# Mutations in a minibinder designed against a cyclophilin TM1367-like protein

The target is a cyclophilin TM1367-like domain-containing protein from Rhodospirillales.

Target sequence: MPKVKISVGRVALHVDLLDTPTAQAILAAVPFDSRATTWPGEVYFQAPVRAPLEGDALEVVQSGEIVFRSEGESIIIGYGPTPCSEGSEIRLAARANLWGRTSDDLTALSAVEAGDLVRVEAFDPA

Starting binder sequence: MSESLKKFLEKNEDKIKSIARRKLKEKGLSVNVKIKSISVWESGDNIYIVVKVERIKDGKIVRVISMEYNKKDKDYELTEKEIFLEDDYEQ

Here is the predicted structure of the unmutated complex.
């Protein structure tokens, strides 16, 4: 199972790629740099990736589900309730393609600030 | 919703709608749609604003416009979470 490492400021996440067109496009594009944007409950950043919206795209995610928004070409990491959420759910502003999962603790993402350096790269576990 | 956020929305609703309508016009989406709801969320020095836009034809949400209002600077800023849903627009 392919993996990527996403570094956002001081936070590092290891993402297991799913077998989806979006995941393949992301894997083909790594390594790349970006800059974080923040919104309550999520961190997102542009990626040099084009992928059409997939039929099973998600509007509500569970913690650890890593998605890609086709419009705006952005990777989104939801870690808590957002301004779109009802209750404790992690609700995105629009549907996004699920492409990877992480079991890392995402609560540290609350410390990420807009403009923090992002790097996405292939991860080859030792 | 807190009482201070209710007051914020009451005071600012017309301006929020004006900003949203201008953005819809810039995108060529100002006809056949209308604002369905405005939600507000307070975090730190910011109030986050989510405007849901529905297609008049069937009431389906076809765009979400998000904004930030900084309580210290008293400025609105679009956060650019505009989403065009999968369904095609019809004339």
């Amino acid at each position: 199972m392919p993996k990527v490492k996403i570094s956002v400021g001081r936070v590092a996440l290891h993402v297991d790629l799913l077998d989806t067109p979006t995941a393949q496009a992301i894997l083909a594009a790594v390594p790349f740099d970006s800059r974080a944007t923040t919104w309550p409950g999520e961190v997102y950043f542009q990626a040099p990736v084009r992928a059409p919206l997939e039929g099973d795209a998600l509007e509500v995610v569970q913690s650890g589900e890593i998605v890609f928004r086709s419009e705006g070409e952005s990777i989104i990491i939801g870690y808590g309730p957002t301004p779109c959420s009802e209750g404790s759910e992690i609700r995105l502003a629009a549907r996004a393609n699920l492409w990877g999962r992480t079991s890392d603790d995402l609560t540290a993402l609350s410390a990420v600030e807009a403009g923090d350096l992002v790097r996405v790269e292939a991860f080859d576990p030792a | 919703m807190s009482e201070s956020l209710k007051k914020f929305l009451e005071k600012n609703e017309d301006k929020i709608k004006s900003i949203a309508r201008r953005k819809l016009k810039e995108k060529g989406l100002s006809v056949n749609v209308k604002i369905k709801s405005i939600s507000v969320w307070e975090s730190g020095d910011n109030i986050y604003i989510v405007v849901k836009v529905e297609r008049i034809k069937d009431g389906k949400i076809v765009r979400v416009i998000s904004m930030e209002y900084n309580k210290k600077d008293k400025d609105y800023e679009l956060t650019e979470k505009e989403i065009f849903l999968e369904d095609d627009y019809e004339q």

All structures and effects on binding described here are computed estimates, not measurements.

## W41M

Predicted binding is greatly improved by W41M, and this variant becomes the current lead. In the binder's first strand, Trp41 lies against the target loop residues Pro81, Thr82 and Pro83. Methionine keeps the latter two contacts and reaches target Pro40 in place of Pro81, while binder Phe84 gains contact with target Arg69. A flexible, nonpolar side chain probably fits among these prolines more easily than a rigid indole.

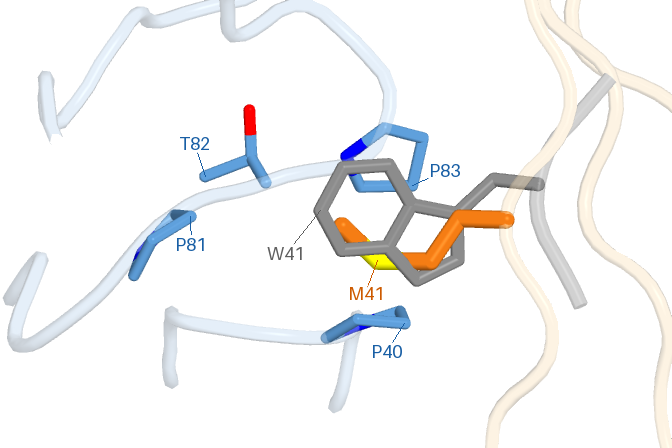
W41M beside target Pro40, Pro81, Thr82 and Pro83, with the old side chain gray, the new one orange and target residues blue. Only one of the repeated predictions is pictured each time, with dashes for its possible hydrogen bonds; the discussion ignores those that don't recur across predictions.

## Y48R + K52I + D87E

This combination is predicted to destabilize the complex severely and is not kept. No reliable binding arrangement emerges. In the current lead, Tyr48 in strand 2 rests on target Trp39, Pro40 and Pro83, whereas Lys52 and Asp87 only graze target Arg91 and Arg95, respectively. Placing a charge on that nonpolar patch is a plausible cause, although the other mutations may contribute.

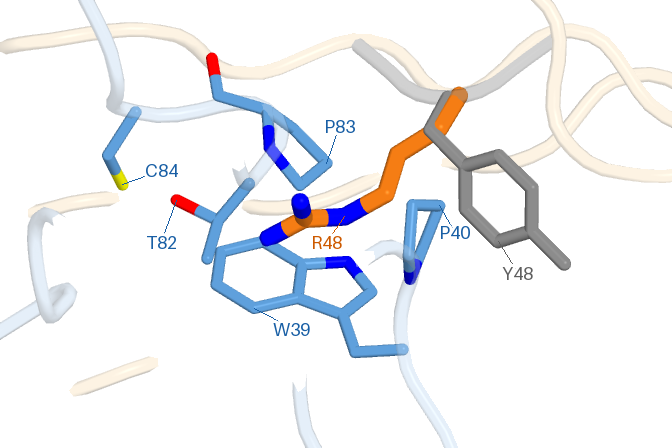
Y48R, overlaid on the earlier design's pose, with target Trp39, Pro40, Thr82, Pro83 and Cys84.

## S43H + T79G + F84N

With S43H + T79G + F84N, predicted binding is improved, and all three mutations are carried forward. Binder His43 touches target Pro40 as the serine did, and position 79 makes no consistent contact in either form. In strand 5, Phe84 gives up its packing against target Arg69 and Ala93, and the asparagine only brushes target Glu71.

The binder repositions, and its Ile83 takes over the Arg69 and Ala93 contacts. Binder Glu82 loses a hydrogen bond to target Tyr44, but binder Glu86 no longer sits near the like-charged target Glu59. The gain may reflect this rearrangement and cannot be assigned to one mutation.

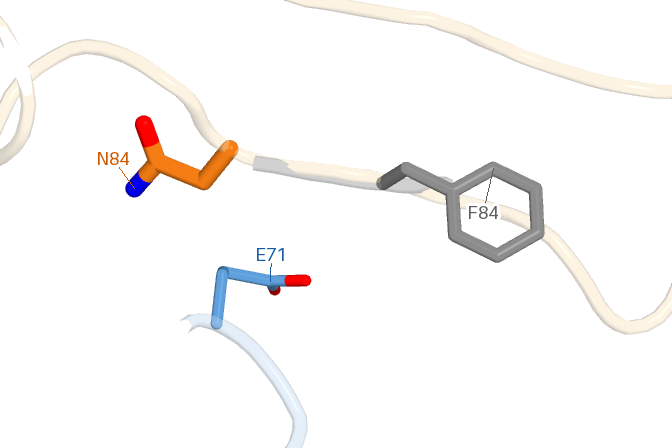
F84N near target Glu71, with the old binder overlaid on the new pose.

## D88Y

Predicted binding is sharply reduced by D88Y, so the current lead stands. Asp88, in the binder's second helix, lies against target Leu53, but tyrosine finds no lasting contact. The binder moves, and its Ile83 separates from target Arg69 and Ala93. The bulky ring appears hard to accommodate here, even though it is more hydrophobic than aspartate.

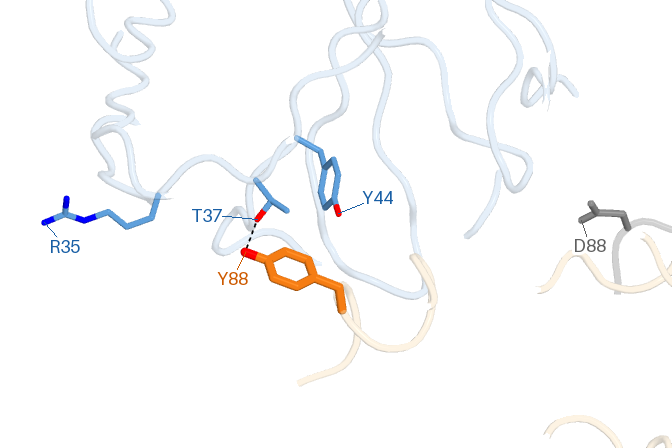
D88Y with target Arg35, Thr37 and Tyr44, the old binder overlaid on the new pose.

## K52A

K52A is predicted to destabilize the complex greatly and is discarded. In the current lead, binder Lys52 forms a salt bridge from strand 2 to Glu59 in a target loop. Alanine has neither the charge nor the reach for this, and the variant has no well-defined binding position. Because the mutation is made alone, it suggests that this ion pair helps anchor the binder.

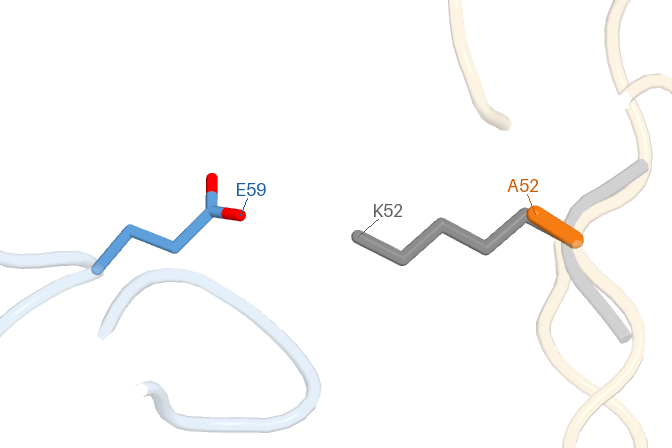
K52A and target Glu59, with the variant overlaid on the earlier design's pose.

## V50I + V64L + I83R

Predicted binding is reduced for this variant, which is not retained. Binder Ile50 preserves the valine's contacts with target Trp39, Pro83 and Cys84, and Leu64 in strand 3 remains peripheral. Binder Arg83 keeps target Ala94 but loses the isoleucine's packing with Arg69 and Ala93, instead bringing a positive charge close to Arg69. The binder shifts and its Lys52 salt bridge breaks. Repulsion between the arginines is a likely, though not isolated, contributor.

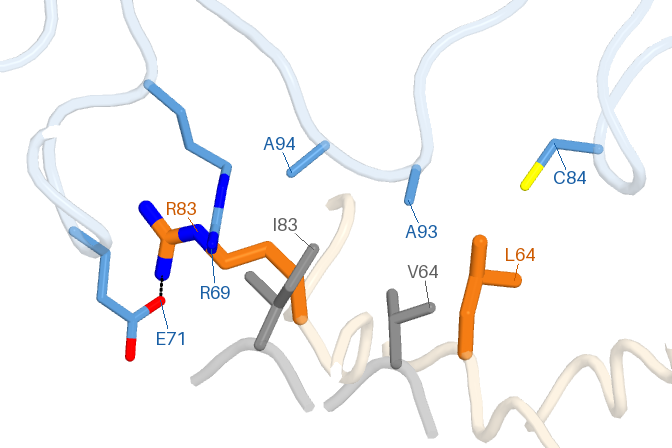
I83R and V64L with target Arg69, Glu71, Cys84, Ala93 and Ala94.

## R22K + K81L + I83L

Together these mutations are predicted to stabilize the complex, and the variant becomes the current lead. Position 22, in the binder's first helix, has no persistent target contact before or after. The loop residue Lys81 packs against target Trp39 and Tyr44 and pairs with Glu42, but it also sits near the positive Arg69. Leucine retains only the Trp39 contact, removing both the salt bridge and the repulsion.

Binder Leu83 keeps target Arg69 and Ala93 and exchanges Ala94 for Glu71. Uncharged side chains may suit the surroundings of Arg69 better, although the individual contributions are unresolved.

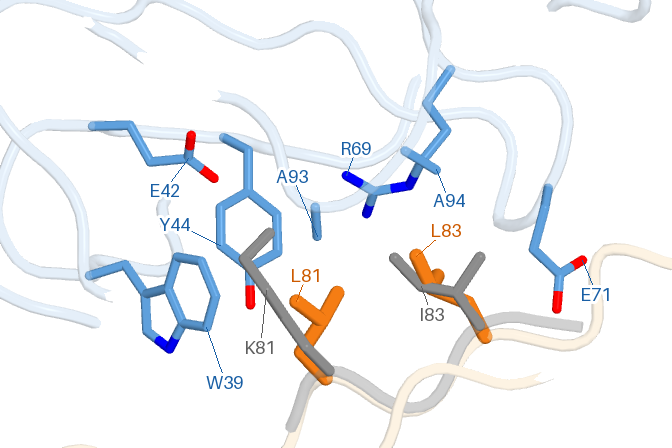
I83L and K81L with target Trp39, Glu42, Tyr44, Arg69, Glu71, Ala93 and Ala94.

## S39T + I61V + D88Y

A large reduction in predicted binding follows, and the mutations are dropped. Binder position 39 still only skims target Pro83, and position 61 still has no regular contact. Tyr88 again fails to replace the aspartate's contact with target Leu53. As the binder shifts, its Lys52 salt bridge is lost and its Leu83 leaves target Arg69 and Ala93. Given its earlier effect alone, D88Y is the likeliest cause.

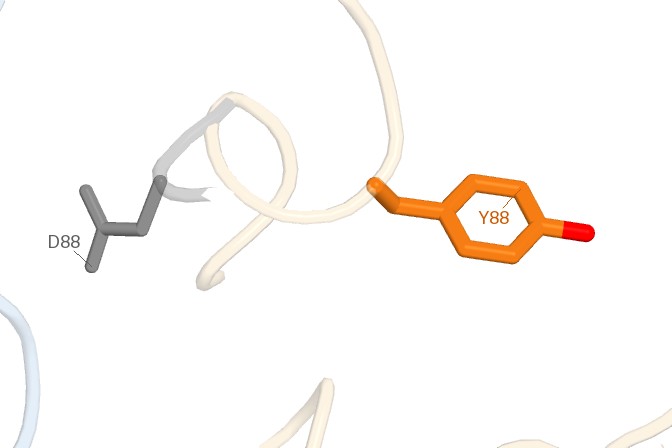
D88Y, with the old binder overlaid on the new pose and no target residue close enough to be drawn.

## L83F + L85Y + Q91G

The complex is predicted to be strongly destabilized, leaving the current lead in place. Binder Phe83 holds only target Glu71, losing Arg69 and Ala93. Leu85 in helix 2 lies against target Glu71 and Ala94, and the terminal Gln91 against target Pro52, but neither replacement maintains contact.

In the altered pose, binder Glu82 and Glu86 form salt bridges with target Arg69 and Arg95, respectively. These apparently do not offset the lost interactions, which also include those of binder Lys52, Asn84 and Asp88. Aromatic rings may be too large for the two leucine sites.

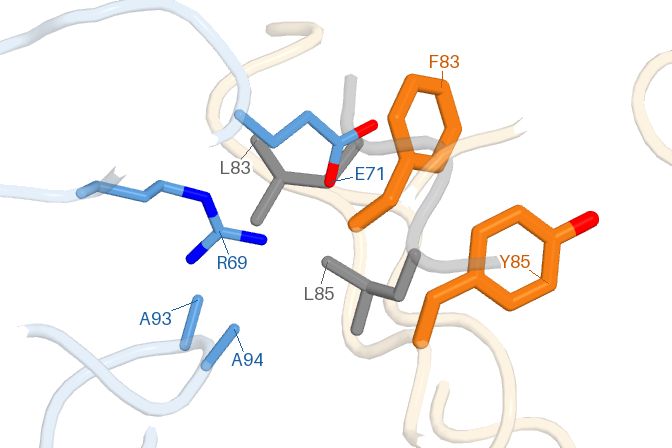
L83F and L85Y with target Arg69, Glu71, Ala93 and Ala94.

## S39D + E80Q + L85E

Predicted binding is much reduced, and the variant is rejected. It cannot be placed on the target with confidence. In the current lead, binder Ser39 and Glu80 are marginal contacts of target Pro83 and Thr37, respectively. L85E, by contrast, replaces a well-packed leucine with a carboxylate that would sit beside target Glu71. Lost packing and repulsion are reasonable explanations, though the mutation is not tested alone.

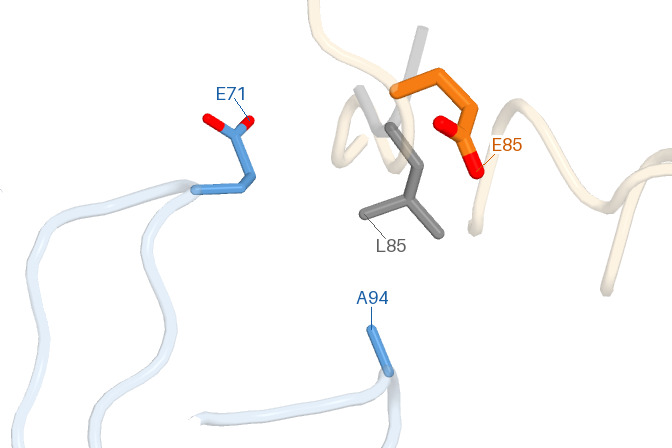
L85E, overlaid on the earlier design's pose, with target Glu71 and Ala94.

## K52E + D88E + Q91L

This set is predicted to destabilize the complex markedly and is not carried forward. No dependable pose is found. K52E reverses the charge facing target Glu59, while the other mutations alter the binder residues touching target Leu53 and Pro52. The result with K52A suggests that losing the lysine could be sufficient, so little can be concluded about Glu88 or Leu91.

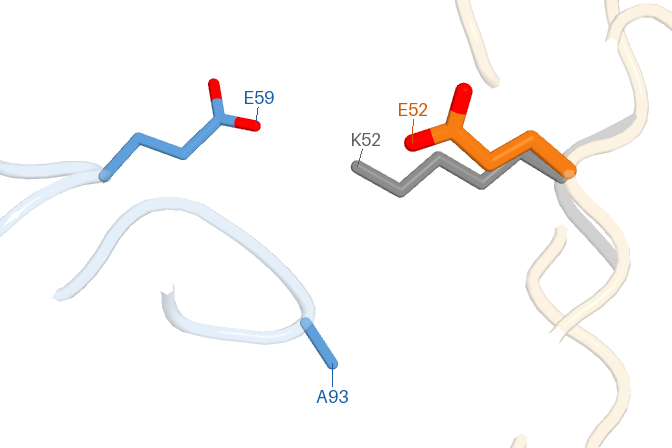
K52E, overlaid on the earlier design's pose, with target Glu59 and Ala93.

## V40A

Predicted binding is essentially unchanged by V40A, and the current lead keeps its valine. Either side chain at this strand 1 position makes only glancing contact with target Pro83. Binder Ser39 gains a hydrogen bond to the backbone of that proline without evident benefit. The valine side chain seems to contribute little to the interface.

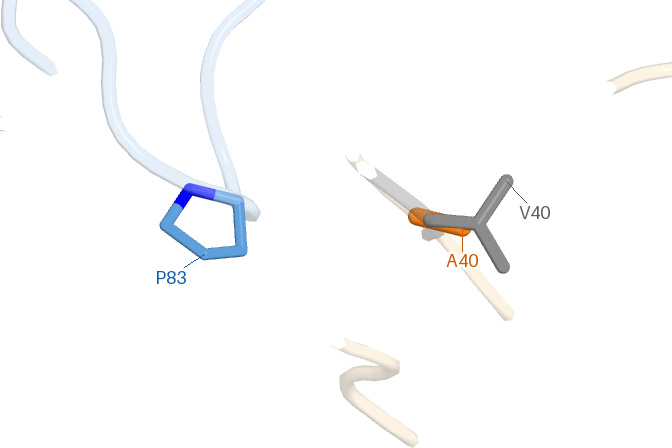
V40A beside target Pro83.

## V64L + L85V + D88Y

Here predicted binding is heavily reduced, and the variant is set aside. Binder Leu64 packs more fully against target Ala93 than the valine does, but Val85 and Tyr88 lose the contacts with target Glu71, Ala94 and Leu53. The Lys52 salt bridge disappears, as does the packing of binder Leu83 with target Arg69 and Ala93. This resembles the other D88Y variants, so the cost of shortening Leu85 remains uncertain.

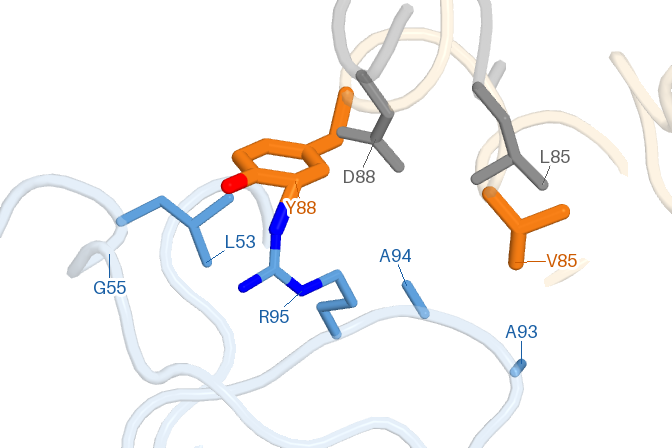
L85V and D88Y with target Leu53, Gly55, Ala93, Ala94 and Arg95, the old binder overlaid on the new pose.

## E82I + L83A + L85K

These mutations are predicted to destabilize the complex substantially, and none is kept. Binder Ala83 retains only a faint contact with target Glu71, and Lys85 forms no stable interaction despite its opposite charge to that glutamate. The binder resettles with its Ile82 and Glu80 engaging target Arg69, while its Leu81, Asn84 and Asp88 lose their partners. The new contacts appear to be poor substitutes for those made by the leucines.

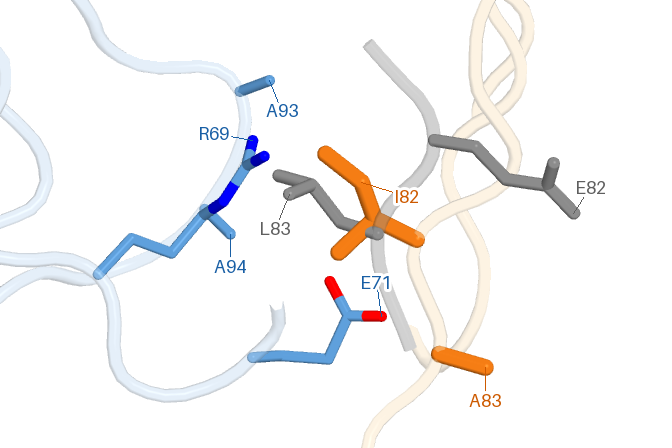
L83A and E82I with target Arg69, Glu71, Ala93 and Ala94, the old binder overlaid on the new pose.

## M41F + I56L + N84F

Predicted binding is reduced, so the current lead is retained. Binder Phe41 touches the same target residues as Met41 now does: Pro40, Pro81, Thr82 and Pro83. Position 84 keeps its backbone hydrogen bond to target Glu71, and position 56 makes no sustained contact. The contacts do not explain the decline, although both phenylalanines restore rings removed in earlier favorable variants.

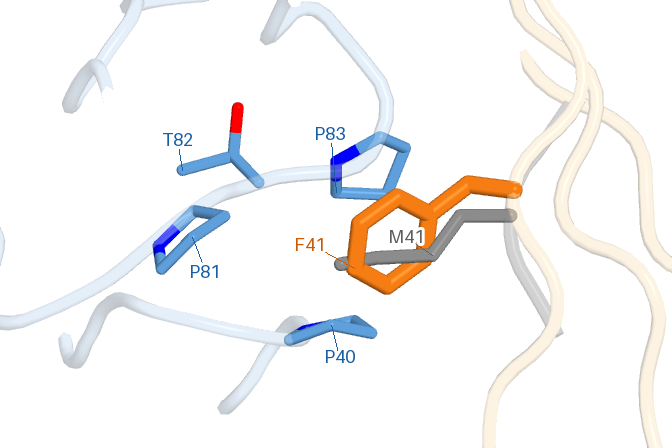
M41F with target Pro40, Pro81, Thr82 and Pro83.

## K52R + V64L + L85T

For this variant, predicted binding is greatly reduced, and it is not adopted. Although still positive, binder Arg52 hydrogen bonds to the backbone of target Cys84 instead of pairing with Glu59. Binder Leu64 also meets Cys84, and Thr85 loses the leucine's contacts. The binder shifts, separating its Leu83 from target Arg69 and Glu71 and breaking the Asn84 backbone hydrogen bond. Charge alone may not suffice at position 52, but the loss of Leu85 could equally be responsible.

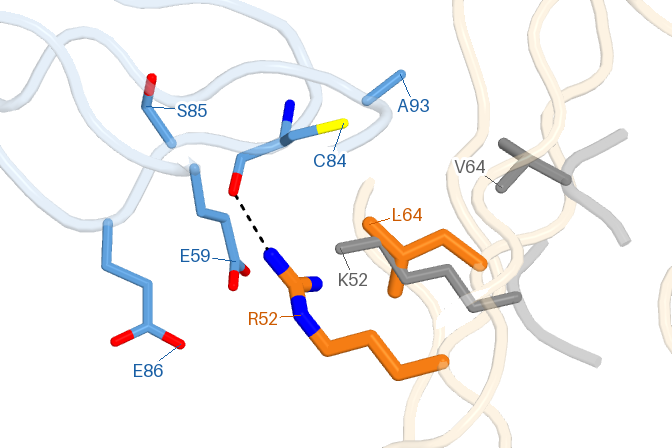
K52R and V64L with target Glu59, Cys84, Ser85, Glu86 and Ala93.

## Resulting design and interface preferences

The best design combines R22K + W41M + S43H + T79G + K81L + I83L + F84N. Its predicted binding is greatly improved over the starting binder, and its interface is modelled with confidence.

Final binder sequence: MSESLKKFLEKNEDKIKSIARKKLKEKGLSVNVKIKSISVMEHGDNIYIVVKVERIKDGKIVRVISMEYNKKDKDYELGELELNLEDDYEQ

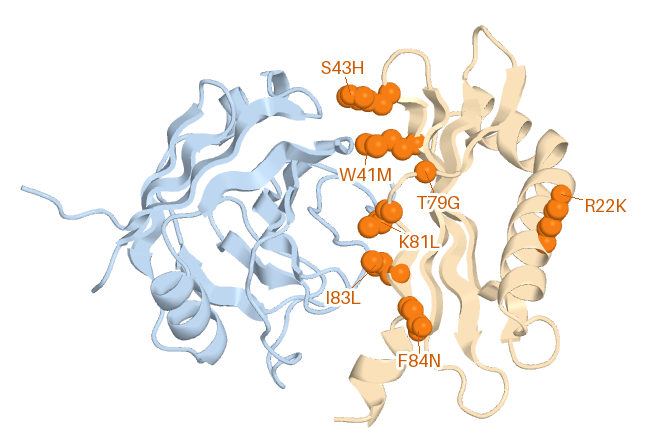
The final complex, with the target pale blue, the binder pale orange and side chains that differ from the start shown as orange spheres.

The predictions favor largely nonpolar coverage of the target surface formed by Trp39, Pro40 and the Pro81 to Cys84 loop. Binder Met41, Tyr48, Val50 and Leu81 provide it, with His43 also touching Pro40. At position 41, flexible methionine is clearly preferred to tryptophan.

Around target Arg69, Glu71, Ala93 and Ala94, the predictions favor medium-sized aliphatic side chains, specifically binder Leu83 and Leu85, flanking the backbone hydrogen bond from Asn84 to Glu71. Every variant that replaces Leu85 fares much worse, although each carries other mutations too.

Single mutations support keeping binder Lys52 opposite target Glu59 and Asp88 against target Leu53. Binder Gln91 adds a contact with target Pro52 whose separate value is unknown. The predictions disfavor removing Lys52 or placing tyrosine at 88 and, less conclusively, putting positive charge near target Arg69, negative charge near target Glu71, or aromatic rings at binder positions 83 and 85.